Mutational analysis of a minibinder against a helix-turn-helix regulator

The target was a helix-turn-helix transcriptional regulator from Zooshikellaceae, or possibly one domain of it, with the sequence: MINLFEKIKEARVRAELTQEELAEMCGVNRATVCQWESKDPTKRLKPRKANLHKISQATGVSLNWLKSRSEQVHDNRYLDIESELEKEVLSLRQEQKEKAKKAVQDLYAMVVNDELNSDEISAIVVLARVLGNK

The site comprised two helices near its C-terminus and the adjoining loops, where hydrophobic side chains lay among charged and polar ones. The starting binder had 92 residues in four helices: MSKEEVLEEIRKLRKVIREYPKENLNFSLDDLIEFLELFIEAIRELRNGNDKKKAERLFKKALKVFRRIVGPDGEAYLVFKRLIRRYFKEFQ

Here is the predicted structure of the unmutated complex.
């Protein structure tokens, strides 16, 4: 089992960041990063959830890897590539959803403003029922 | 149907979009987007435009996309096809 303090140090070193540079990117002082990476359990400080996210962003390792209890050392670049592909797919899907939401809002407004006749309404209602009841 | 009932049915599309992709659905979200944009543009052209041929082309395009979403044998497709015939008197 690799402890979180070891994972943070490994992630920082592989990203070629100094402790000061990681601190700047996380919005903390260097001493805080030093405490995060301390081998001495009496001096060690566990990062809060928000700082784990910032460490993930700064170093390019996944937040899930930082938080996991994995017993294996992984190639962070390999995990990062898989994570980046997932992020790209989700971003494209979100853009699609925003376009669809805009179109539905326009349609909704047309009903509110009485811009559709009964035949046009019937077509939209039938579409909504077919898709919504599956 | 009351206006509020119609709006509730349209809100179902919000849920469909939110939950996409959903298991056992055989439509793409791109097709839904294309249909809605074509349909809205066709209605706006019919109401406010000067080009009925453009409105007819937009409705016919929307019908083809609608068929991909709901399937060729469904009553939904026939409802929309009948709407186009009413607007453009394709029965002769």

All structures and binding outcomes were predicted from modelled interfaces rather than measured. Each candidate was built on the current lead, initially the starting binder, and compared with it. Residues cited with numbers of 93 or above belong to the target, and the rest to the binder.

Arg14Tyr, in helix 1, left predicted binding about the same. Arginine had hydrogen-bonded to target Gln105 and rested against Tyr108, whereas tyrosine met Lys101 and Val104 and bonded to the Gln105 backbone. The exchange appeared even and was not kept.

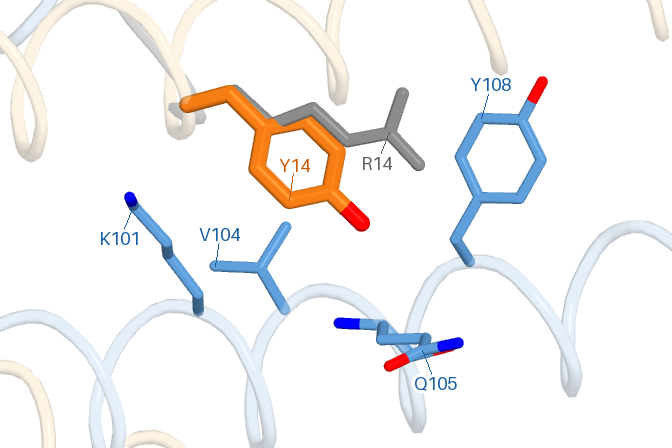
Arg14Tyr beside target Lys101, Val104, Gln105 and Tyr108, with the old side chain gray, the new one orange and target residues blue. In every panel, a dashed line is a polar contact in that particular model; a bond that most other predictions lack is treated as absent in the text.

Leu13Ile/Val16Ala, also in helix 1, was neutral in silico and was set aside. Position 13 traded target Val104 for Leu127, and the smaller Ala16 still reached Leu131. Binder Glu9 lost its salt bridge to Arg129 without an evident net cost.

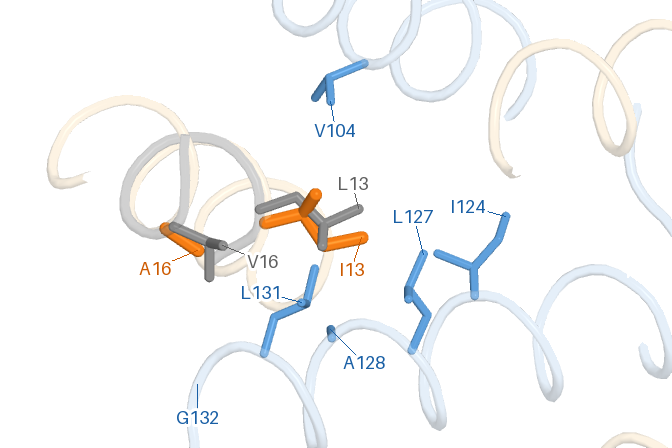
Leu13Ile/Val16Ala with target Val104, Leu127, Ala128 and Leu131.

Arg14Leu/Val79Ile made little difference to the calculation, so the lead stood. Leu14 gave up the hydrogen bond to target Gln105 and lay against Lys101 and Val104. In helix 4, Ile79 added Ala123 and Val126 to an existing contact with Ser122.

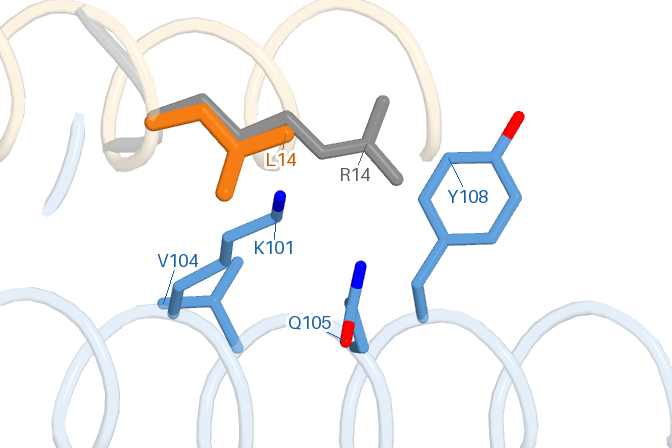
Arg14Leu with target Lys101, Val104, Gln105 and Tyr108.

Glu9Leu/Ile43Leu was strongly disfavored by the calculation. Glu9 in helix 1 had touched target Val125 and paired with Arg129, while Ile43 in helix 2 had fitted against Met110, Leu116 and Glu120. The candidate could not be placed reliably on the target, and neither mutation could be singled out.

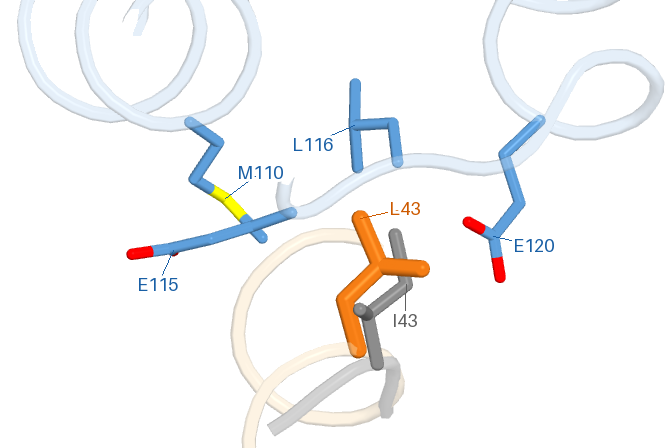
Ile43Leu laid onto the earlier pose, near target Met110, Leu116 and Glu120.

Ile17Glu/Leu29Trp was predicted to bind far more weakly. Ile17 in helix 1 and Leu29 in helix 2 had converged on target Lys97 and Ala100, with Ile17 also reaching Lys101 and Val104. No dependable complex emerged, but burying a charge or crowding this patch with an indole could explain the loss.

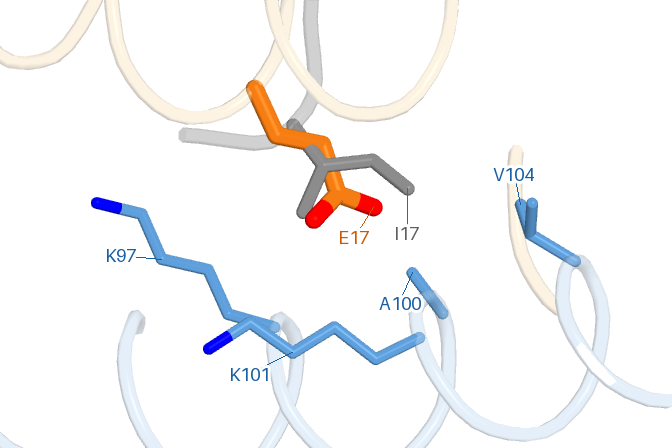
Ile17Glu with target Lys97, Ala100, Lys101 and Val104.

Arg18Leu/Ala76Val underperformed in silico. Val76 in helix 4 added target Val130 to its contact with Val126. At the end of helix 1, however, position 18 lost its backbone hydrogen bond to Lys97, and the following loop lost contact with Arg93, which may have outweighed the gain.

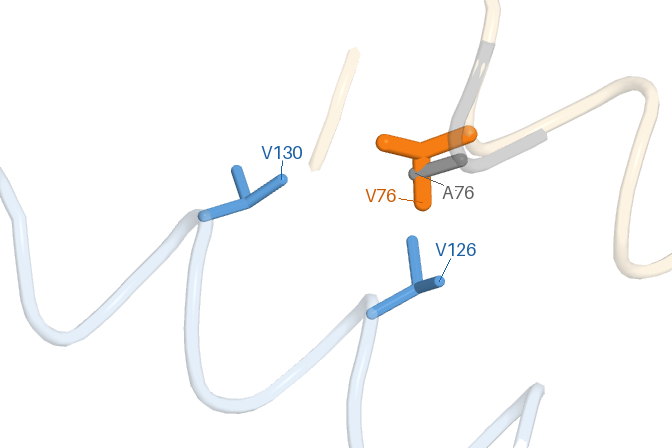
Ala76Val near target Val126 and Val130, with the old binder laid onto the new pose.

The calculation heavily disfavored Leu7Phe/Leu36Lys. Phe7 in helix 1 kept target Tyr108 but lost Val111 and Val112. In helix 2, Lys36 reached beyond Ala103 to Leu107 and formed a salt bridge with Asp106. That pairing may not have repaid the lost packing or the cost of placing a charge among hydrophobic residues.

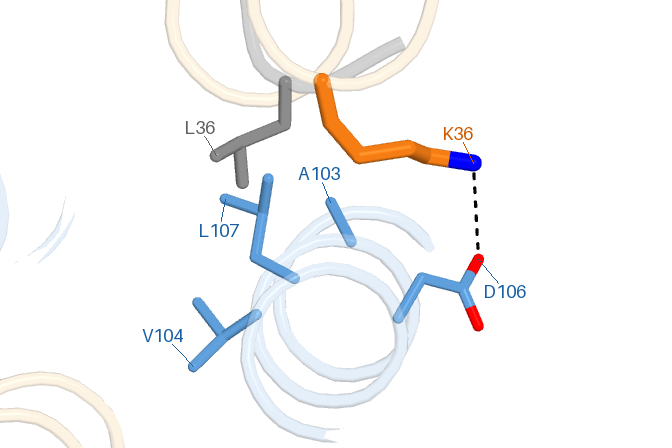
Leu36Lys with target Ala103, Val104, Asp106 and Leu107.

Ile40Met, in helix 2, was predicted to bind more tightly and became the current lead. Isoleucine had contacted target Leu107 and Met110, and methionine retained both while extending to Ala103 and Asp106. As the only mutation, it accounted for the gain, probably because its longer, flexible chain followed the target helix more closely.

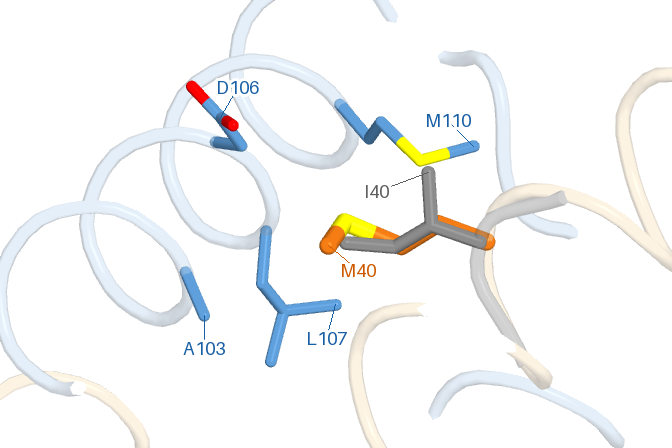
Ile40Met near target Ala103, Asp106, Leu107 and Met110, with the old binder laid onto the new pose.

Lys22Ser/Phe39Trp underperformed the new lead in silico. In the loop after helix 1, Ser22 gained a hydrogen bond to target Gln96 where lysine had lacked a stable partner. Trp39 in helix 2 met Glu120 and Ile124 just as phenylalanine had. These contacts did not explain the decline, although the larger ring may have shifted the fit.

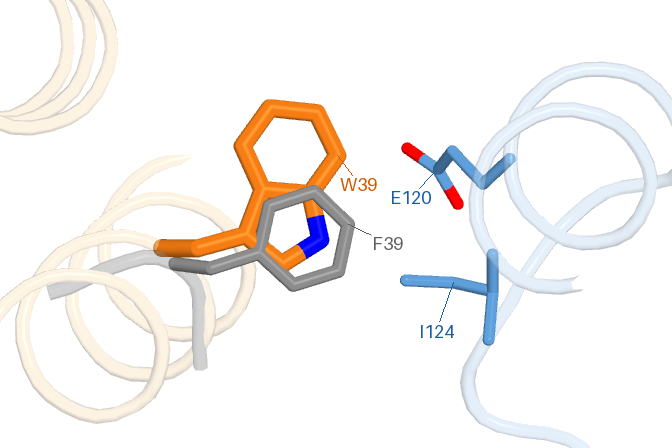
Phe39Trp near target Glu120 and Ile124, with the old binder laid onto the new pose.

Predicted binding was much weaker for Glu9Gln/Arg44Tyr, which yielded no trustworthy binding arrangement. Glu9 had formed a salt bridge with target Arg129, and Arg44 in helix 2 had formed one with Glu115 while lying against Met110. Both charges were removed together, so their contributions could not be separated.

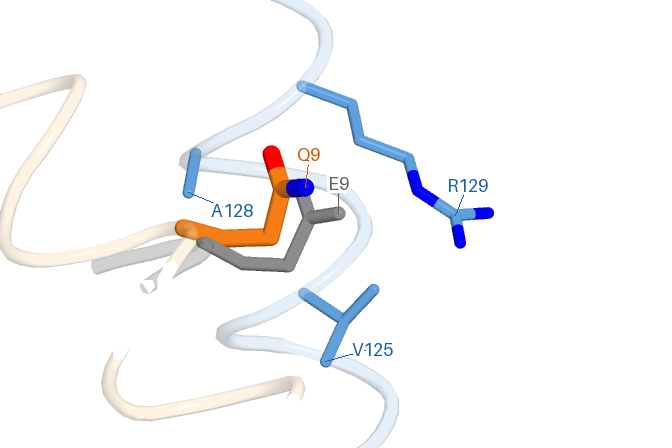
Glu9Gln with target Val125, Ala128 and Arg129.

Lys22Tyr roughly matched the lead in silico and was not retained. Unlike lysine, tyrosine settled against target Arg93 and Gln96 and hydrogen-bonded to the latter. These contacts at the edge of the site may have been worth little, or been offset by changes along helix 1.

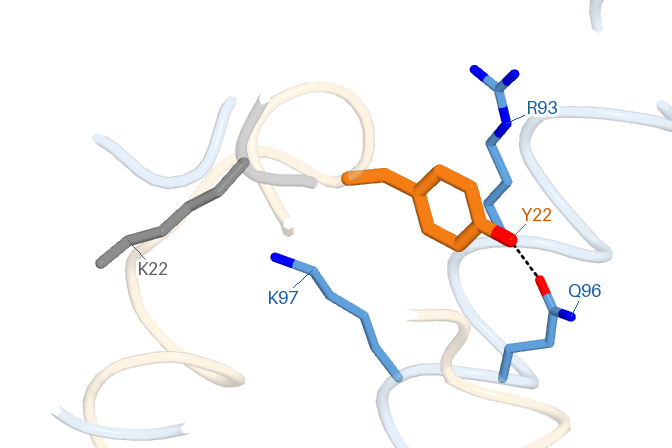
Lys22Tyr near target Arg93, Gln96 and Lys97, with the old binder laid onto the new pose.

Asp31Gln/Phe35Asn, in helix 2, was sharply disfavored by the calculation. Position 31 had no persistent target contact in either form. Phe35 had covered target Ile124 and Leu127, whereas the small, polar asparagine only grazed Leu127, making loss of the ring the likelier cause.

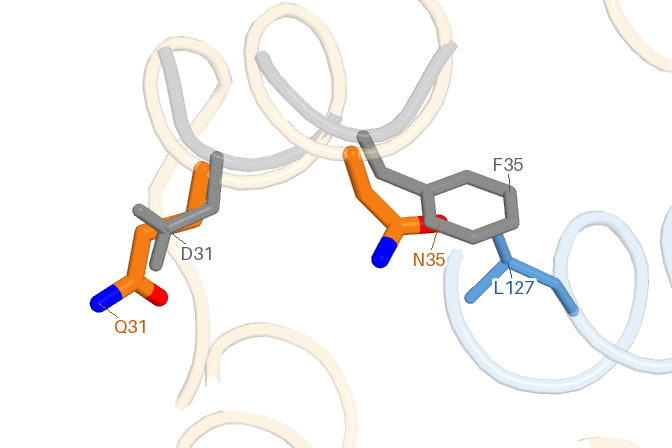
Asp31Gln/Phe35Asn and target Leu127, with the old binder laid onto the new pose.

Glu9Ala/Asn26Gly outperformed the current lead in silico and was carried forward with Met40. Ala9 gave up the salt bridge to target Arg129, kept Val125 and gained Ile124, while binder Val6 and Lys12 picked up Ile124 and Ala128, respectively. In the loop, Gly26 only brushed Lys134, where asparagine had made no lasting contact. A small residue may have let helix 1 sit closer, or glycine may have relaxed the loop, but neither was tested alone.

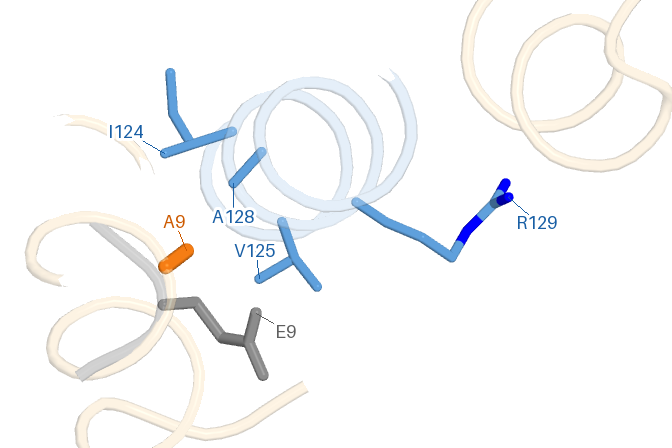
Glu9Ala with target Ile124, Val125, Ala128 and Arg129.

Met1Ser had no appreciable effect on predicted binding and was not adopted. Serine lost methionine's contacts with target Ile121, Ser122 and Val125, suggesting that packing by this terminal residue contributed little.

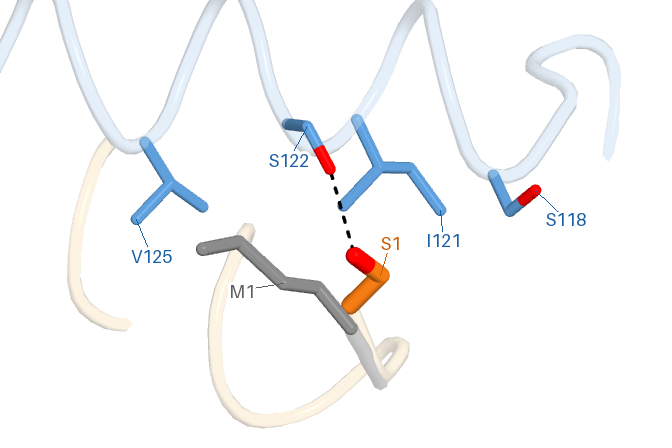
Met1Ser with target Ser118, Ile121, Ser122 and Val125.

Lys22Tyr, repeated on the updated lead, was again neutral in the calculation and was left out. Lysine had by then bonded to the backbone of target Lys134. Tyrosine instead lay against Arg93 and Lys97 and bonded to Gln96 and the Arg93 backbone, but neighboring binder residues lost contacts, perhaps cancelling any benefit.

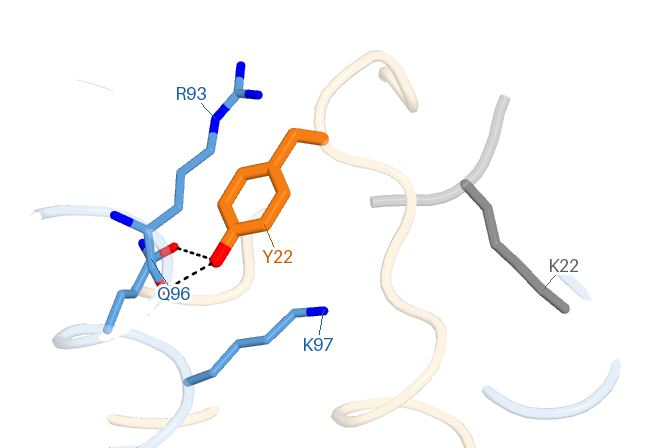
Lys22Tyr near target Arg93, Gln96 and Lys97, with the old binder laid onto the new pose.

With Val16Ile, predicted binding was essentially unchanged, and the lead stood. Both side chains touched target Leu131, as alanine had earlier, so this helix 1 position seemed tolerant of size.

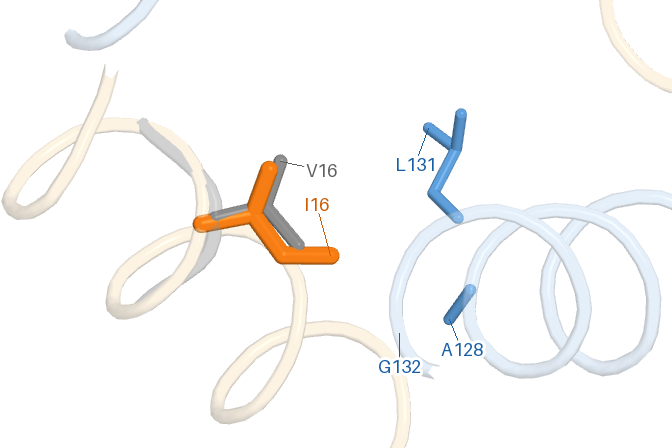
Val16Ile with target Ala128, Leu131 and Gly132.

Ile33Leu, in helix 2, was predicted to bind more weakly. Isoleucine had spanned target Gln96, Lys99 and Ala100, but leucine kept only Lys99. Because the two are isomers, the loss pointed to the position of the side-chain branch rather than to size.

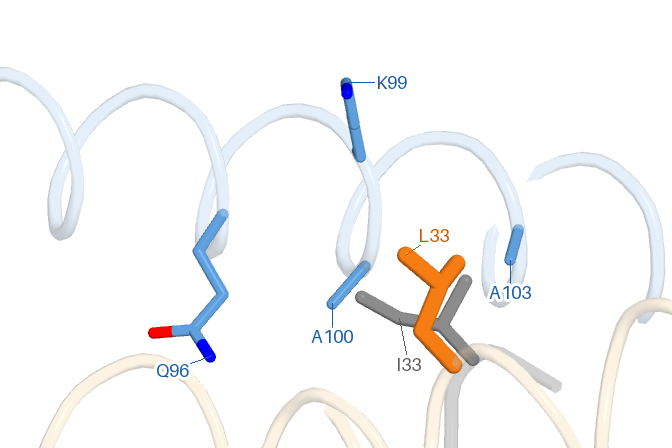
Ile33Leu with target Gln96, Lys99, Ala100 and Ala103.

The best design overall was Glu9Ala/Asn26Gly/Ile40Met, which had a confidently modelled interface and was predicted to bind more tightly than the starting binder. Its sequence was: MSKEEVLEAIRKLRKVIREYPKENLGFSLDDLIEFLELFMEAIRELRNGNDKKKAERLFKKALKVFRRIVGPDGEAYLVFKRLIRRYFKEFQ

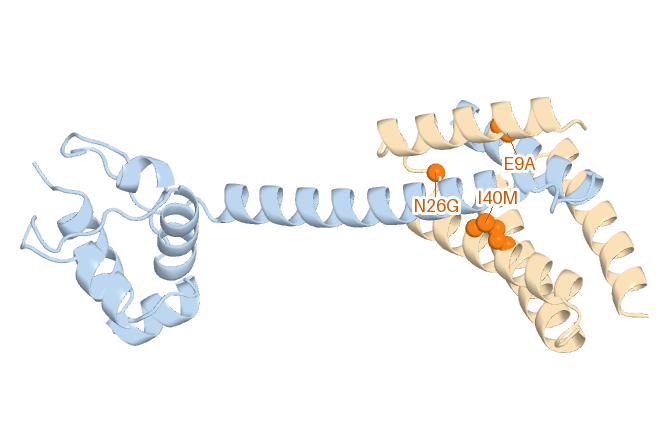
The final complex, with the target pale blue, the binder pale orange and side chains that differ from the start as orange spheres.

Taken together, the predictions favored a closely fitted hydrophobic face on binder helices 1 and 2. The clearest preferences were for methionine at 40, across target Ala103, Asp106, Leu107 and Met110, and for isoleucine over leucine at 33. Alanine at 9, facing Ile124 and Val125, was favored together with glycine at 26. Paired mutations suggested, less directly, keeping aliphatic Leu7, Ile17, Leu29, Leu36 and Ile43 and aromatic Phe35 and Phe39. Around this face, the final model paired binder Lys3, Arg44, Arg47, Arg82 and Arg86 with the target's acidic Asp114, Glu115, Asp119 and Glu120.

The calculation disfavored candidates that put charged or polar residues into the hydrophobic face at 17, 35 or 36, or bulkier rings at 7, 29 or 39, although each such mutation came with a second. Positions 1, 13, 14, 16 and 79 tolerated the substitutions tried, and the extra contacts made by tyrosine at 22 brought no predicted gain.